Student: Which surface of the target does the binder cover?

Tutor: The target is a bacterial GIY-YIG domain-containing protein. A 65-residue minibinder lays its first and third helices over a largely hydrophobic patch of strands, loops and a little helix. All structures and binding effects here are predicted, not measured.

Student: Here is the target: MRTPVDYMYVYILASDIGVLYIGVTNNLYDRVVQHRMKLNRGFTTEKQCTKLVYFEIHDTPGEAIEREKQIKGWRREKKKRLIGSLNPPWIDLTLFLPRSDEDLDV

And the starting binder, our first baseline: QSSLNEKLQELLKELIRIAQGGKSRKEKEKLLKQMEELYDKSVDNEAIQEMLKIYIKVVKKAIKQ

Here is the predicted structure of the unmutated complex.
């Protein structure tokens, strides 16, 4: 089923101090790596760990974009309840993501 | 509205409990069977099948420990 359906991930990243970032992407593993690599660029958020605490899969970009917009509009406590409904210990979910071991070139 | 994504989320909740050490060997074996069944039913959804491959690998490793 690799025809032009572009499934998308809606995800939440957390910092060490609990700042939440909501995003959407077609390649979640690579996007998490990109967020982590930005720590080396001397921007205002240098050295901050970025932990994947929540994600969803949607079959269409429209559904994913709508969901991302919905979640962004929630108060922090509601975002935390969504995270806690899936991931109460707030562990890093990156280990549960598909990735290509052969494409792990830096 | 039934969704394979909803089923995948339920399985992910169970994986997180395994990471916390909260499941017996029998519970892990039951979960593995559920994941394999869903994998076979998900042939039309590559994203879910790829996720299930990872989930199955994690559960199999946890059973061996």
């Amino acid at each position: 089923m690799r025809t032009p359906v572009d499934y998308m991930y809606v995800y939440i990243l957390a910092s060490d101090i609990g700042v939440l970032y909501i995003g959407v992407t077609n390649n979640l593993y690579d996007r998490v790596v990109q967020h982590r690599m930005k720590l080396n660029r001397g921007f205002t958020t240098e050295k901050q760990c970025t932990k994947l605490v929540y994600f969803e899969i949607h079959d269409t970009p429209g559904e994913a974009i709508e969901r991302e917009k919905q979640i962004k509009g929630w108060r922090r406590e509601k975002k935390k309840r969504l995270i806690g409904s899936l991931n109460p210990p707030w562990i890093d979910l990156t280990l549960f993501l598909p990735r290509s071991d052969e494409d792990l070139d830096v | 509205q039934s969704s394979l994504n909803e089923k995948l989320q339920e399985l992910l909740k169970e994986l997180i409990r395994i990471a916390q050490g909260g499941k017996s060997r029998k519970e892990k074996e039951k979960l593995l069977k559920q994941m394999e069944e869903l994998y076979d039913k998900s042939v039309d959804n590559e994203a879910i099948q790829e996720m299930l491959k990872i989930y199955i690998k994690v559960v199999k490793k946890a059973i061996k420990q």

What happens with binder leucine 12 to tyrosine, alanine 47 to glycine and methionine 51 to phenylalanine?

Tutor: Predicted binding is greatly reduced, and no reliable pose emerges. Originally, Leu12 rests on target Phe55, Leu86 and Phe96, Ala47 on target Tyr7, and Met51 on target Tyr9, Phe55, Ile57 and Pro98. Larger rings may crowd the interface and glycine may loosen the helix, but their effects cannot be separated.

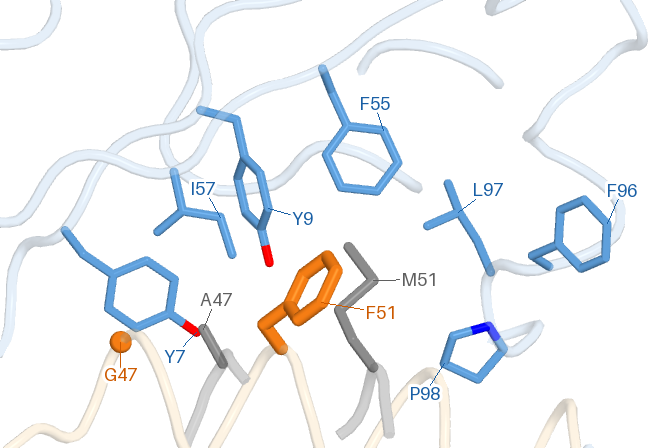
Methionine 51 to phenylalanine and alanine 47 to glycine, old side chains gray and new orange, near target Tyr7, Tyr9 and Phe55 in blue. Only one of the repeated predictions is pictured each time, with dashes for its possible hydrogen bonds; a bond that most other predictions lack is treated as absent in the text.

Student: And glutamate 46 to glutamine?

Tutor: Predicted binding is essentially unchanged. Glutamate grazes target Met1 and glutamine grazes target Pro4, so the charge seems to matter little.

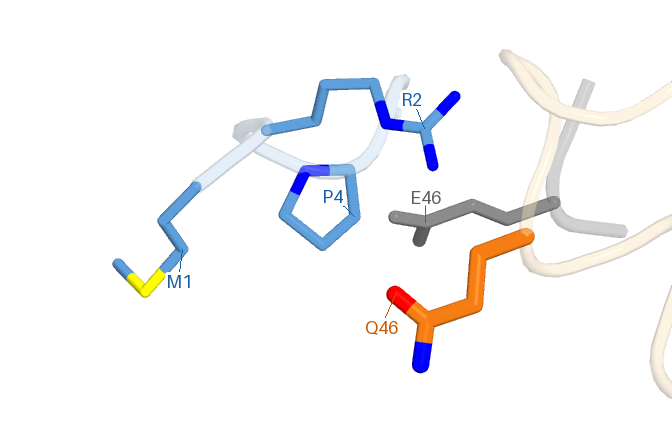
Glutamate 46 to glutamine, near target Met1 and Pro4.

Student: Asparagine 5 to aspartate, glutamine 9 to leucine and glutamine 20 to histidine?

Tutor: This mutant is expected to hurt badly, and its placement is uncertain. In the baseline, Asn5 and Gln9 hydrogen-bond to the target backbone at Ile57 and Phe55, while Gln20 lies against target Pro89. Leucine cannot hydrogen-bond and aspartate lacks the amide donor, which may contribute.

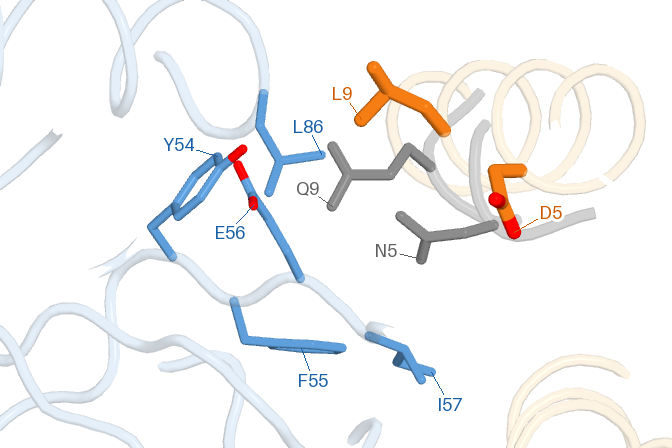
Glutamine 9 to leucine and asparagine 5 to aspartate, overlaid on the baseline pose by target Phe55 and Ile57.

Student: What about glutamate 46 to alanine?

Tutor: Computed binding stays about level. Alanine gives up the faint touch on target Met1, which appears dispensable.

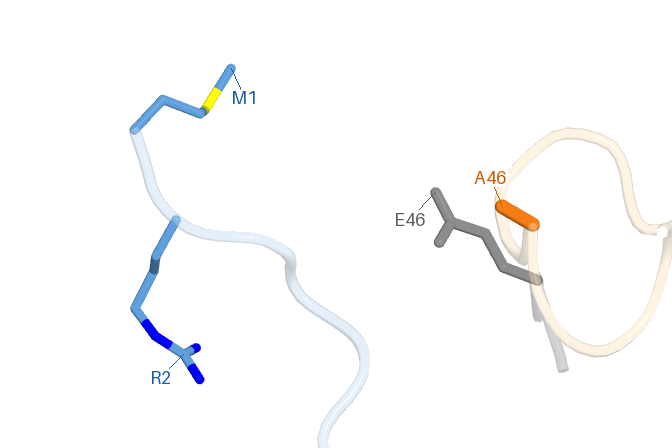
Glutamate 46 to alanine, near target Met1 and Arg2.

Student: Lysine 13 to serine, leucine 15 to lysine and glutamate 46 to leucine?

Tutor: Together they are computed to be very unfavorable, leaving no dependable pose. Lys13 originally leans on target Leu86, and Leu15 on target Phe96. Putting a charge against that ring could be costly, though no mutation is isolated.

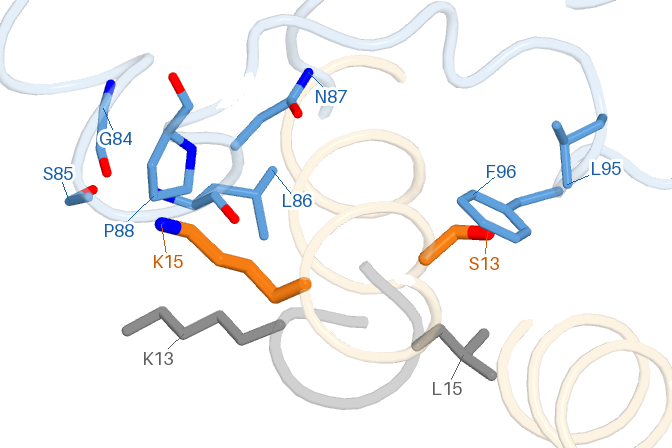
Leucine 15 to lysine and lysine 13 to serine, overlaid on the baseline pose by target Leu86 and Phe96.

Student: Methionine 51 to histidine?

Tutor: Predicted binding is greatly improved, and this becomes the baseline. In the third helix, His51 keeps methionine's contacts with target Tyr9, Ile57 and Pro98, trades Phe55 for Tyr7, and adds a hydrogen bond to Tyr9. A compact ring with polar nitrogens plausibly suits a hydrophobic site containing a tyrosine hydroxyl. Binder Leu4 and Leu8 also gain contact with target Ile57, and binder Asn5 with target Glu56.

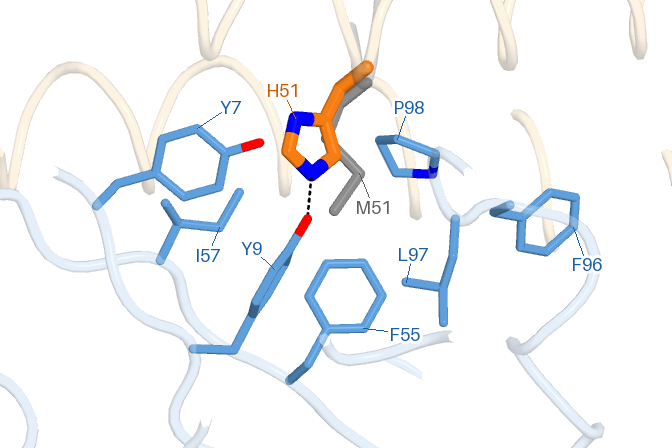
Methionine 51 to histidine, among target Tyr9, Ile57 and Pro98.

Student: Glutamine 20 to alanine, histidine 51 to phenylalanine and tyrosine 55 to leucine?

Tutor: Computed binding goes down steeply. Phe51 meets only target Phe55 and Ile57, losing the bond to Tyr9. Ala20 hardly reaches target Pro89, while Leu55 still touches target Phe96. Binder Gln9 also loses a hydrogen bond to target Tyr54, so the blame may be shared.

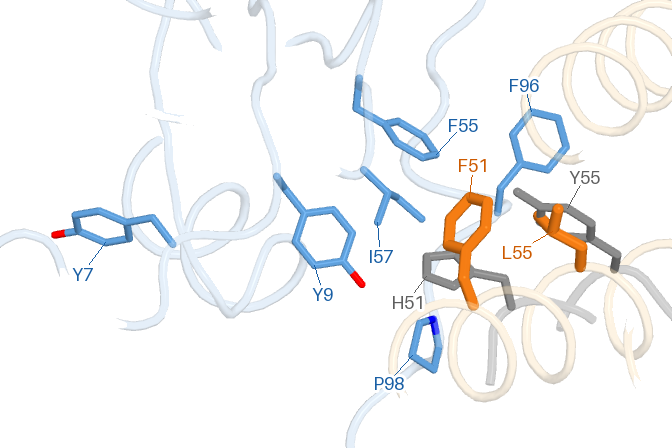
Histidine 51 to phenylalanine and tyrosine 55 to leucine, near target Tyr9, Phe55 and Phe96.

Student: Glutamine 1 to methionine, lysine 13 to alanine and alanine 47 to valine?

Tutor: These are expected to help, and all three enter the baseline. Val47 keeps target Tyr7 and also reaches Ile57, perhaps filling space that alanine leaves. Position 1 loses its backbone hydrogen bond to target Asp59, which now bonds to binder Asn5, and Ala13 only brushes target Leu86. No single mutation can take the credit.

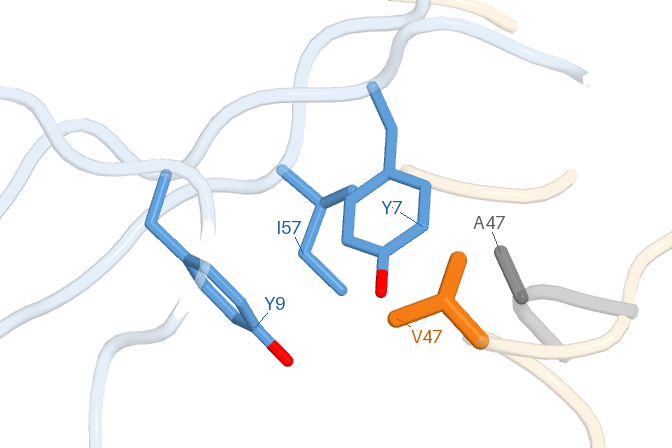
Alanine 47 to valine, beside target Tyr7, Tyr9 and Ile57.

Student: How does histidine 51 to leucine fare?

Tutor: Predicted binding is sharply reduced. Leucine touches the same target residues but cannot hydrogen-bond to Tyr9, suggesting that this bond is much of histidine's advantage.

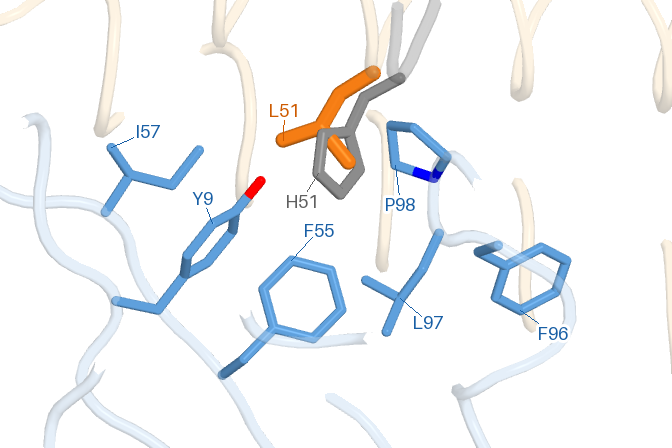
Histidine 51 to leucine, among target Tyr9, Phe55 and Pro98.

Student: Isoleucine 54 to valine?

Tutor: It is computed to be roughly neutral, so isoleucine stays. The shorter side chain loses target Leu97 but retains Phe96 and Pro98, which apparently suffices.

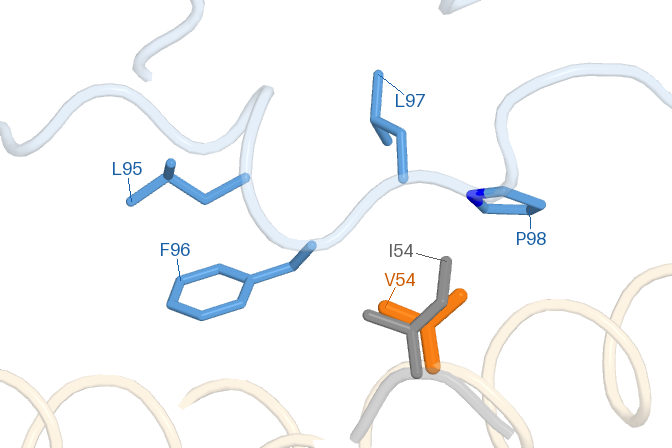
Isoleucine 54 to valine, beside target Phe96, Leu97 and Pro98.

Student: Leucine 8 to histidine, glycine 21 to lysine and asparagine 45 to histidine?

Tutor: Predicted binding is about the same, and the baseline stands. Where Leu8 skims target Ile57, His8 settles against it and Phe55. In the binder's loops, Lys21 makes no lasting contact, while His45 newly meets target Tyr7 and hydrogen-bonds to target Asp59. Binder His51 gains a bond to target Phe96's backbone but loses Ile57. The contacts do not explain the lack of gain.

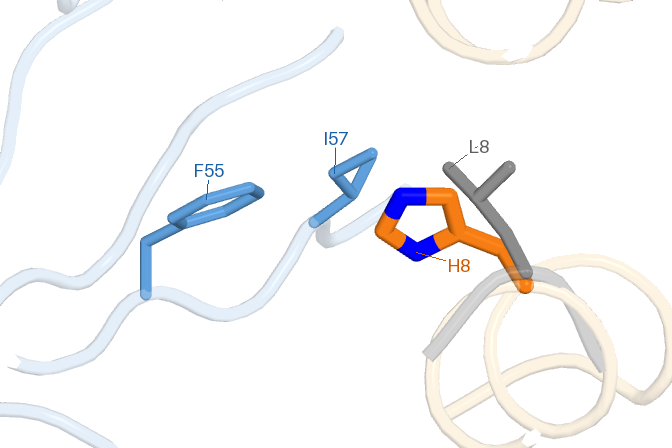
Leucine 8 to histidine, near target Phe55 and Ile57.

Student: Glutamine 20 to alanine, isoleucine 54 to valine and tyrosine 55 to glutamine?

Tutor: Computed binding goes far down, and the binder sits differently. These positions leave target Pro89 and the Phe96 loop: Ala20 meets target Leu104, Val54 target His58, and Gln55 target Glu56 and Ile57.

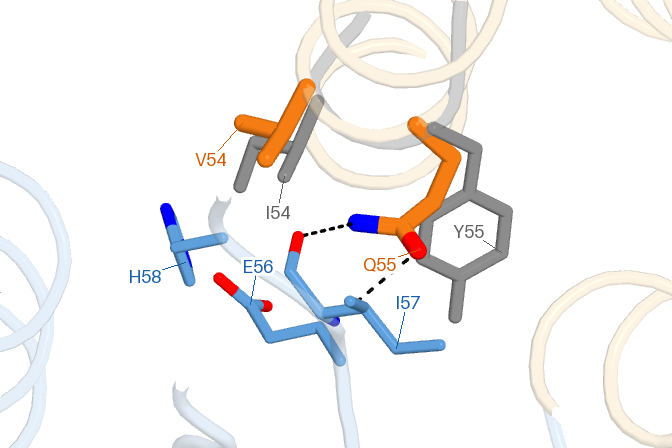
Isoleucine 54 to valine and tyrosine 55 to glutamine by target Glu56, Ile57 and His58, with the old binder overlaid on the new pose.

Student: And tyrosine 55 to glutamine alone?

Tutor: That is also expected to hurt greatly. Binder Tyr55 lies against target Phe96, whereas glutamine, in an altered pose, hydrogen-bonds to target Ile57's backbone. Losing hydrophobic contact with Phe96 may unseat the helix, and could account for the previous mutant too.

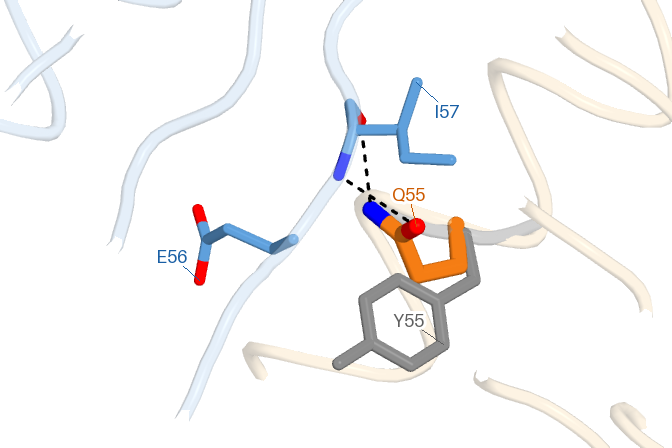
Tyrosine 55 to glutamine by target Glu56 and Ile57, with the old binder overlaid on the new pose.

Student: Asparagine 45 to histidine by itself?

Tutor: Computed binding holds roughly steady, so asparagine remains. It has no stable target contact, and histidine here merely grazes target Asp59.

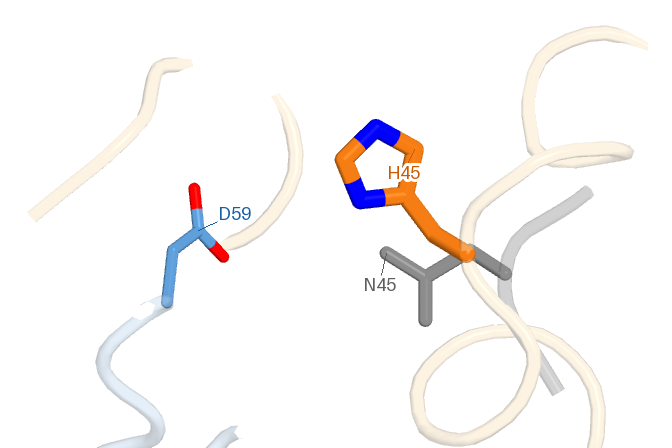
Asparagine 45 to histidine, near target Asp59.

Student: Histidine 51 to isoleucine?

Tutor: The mutation is computed to be strongly unfavorable. Isoleucine keeps only target Pro98, forfeiting the Tyr9 bond, and binder Val47 loses target Ile57. Its branched, nonpolar shape probably fits poorly.

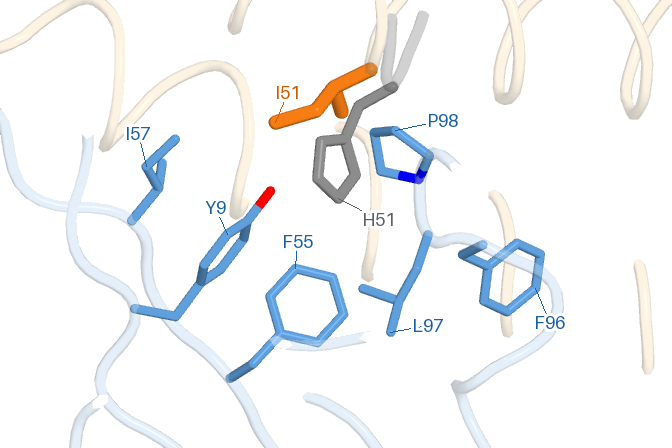
Histidine 51 to isoleucine, near target Tyr9, Ile57 and Pro98.

Student: Glutamate 50 to glutamine?

Tutor: Predicted binding is heavily reduced. Glu50 rests on target Pro98, while Gln50 hydrogen-bonds to target Ile57's backbone in a different pose. The contacts leave unclear why removing this charge moves the binder.

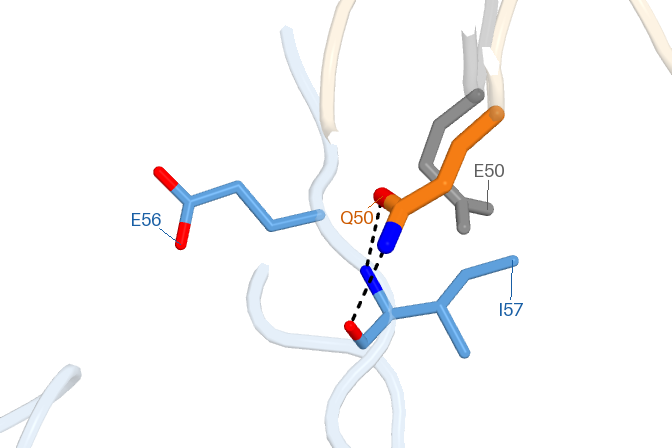
Glutamate 50 to glutamine by target Glu56 and Ile57, with the old binder overlaid on the new pose.

Student: Which design comes out best?

Tutor: The one combining glutamine 1 to methionine, lysine 13 to alanine, alanine 47 to valine and methionine 51 to histidine. Its interface is confidently modelled, and predicted binding is greatly improved over the start: MSSLNEKLQELLAELIRIAQGGKSRKEKEKLLKQMEELYDKSVDNEVIQEHLKIYIKVVKKAIKQ

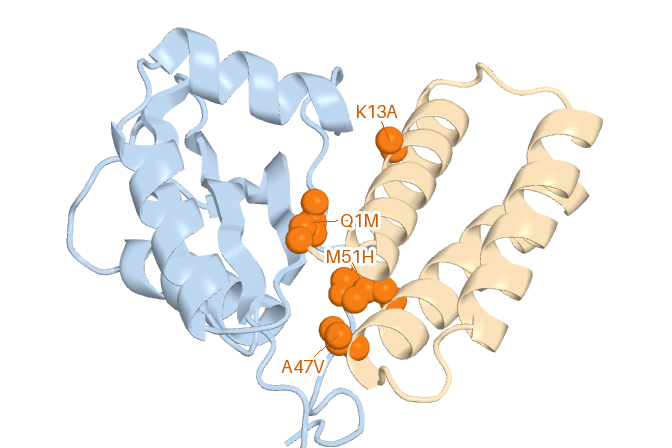
The final complex, with the target pale blue, the binder pale orange and the changed side chains as orange spheres.

Student: So what does this target want from a binder?

Tutor: The predictions most clearly favor histidine at binder position 51, combining hydrophobic packing with a hydrogen bond to target Tyr9. Nearby, the favored design places Val47 against target Tyr7 and Ile57, and Glu50 against target Pro98. It surrounds target Phe96 with binder Leu12, Leu15, Tyr55, Val58 and Ile54, where valine also serves. Binder Ile16 covers the target's Leu86 to Leu93 stretch, and the amides of binder Asn5 and Gln9 bond to the target strand's backbone, though none of these three is tested alone.

Binder positions 45 and 46 appear tolerant but offer little. The predictions argue against purely nonpolar side chains at 51, glutamine at 50 or 55 and, less certainly, disturbing the first helix's amides and its leucines at 12 and 15.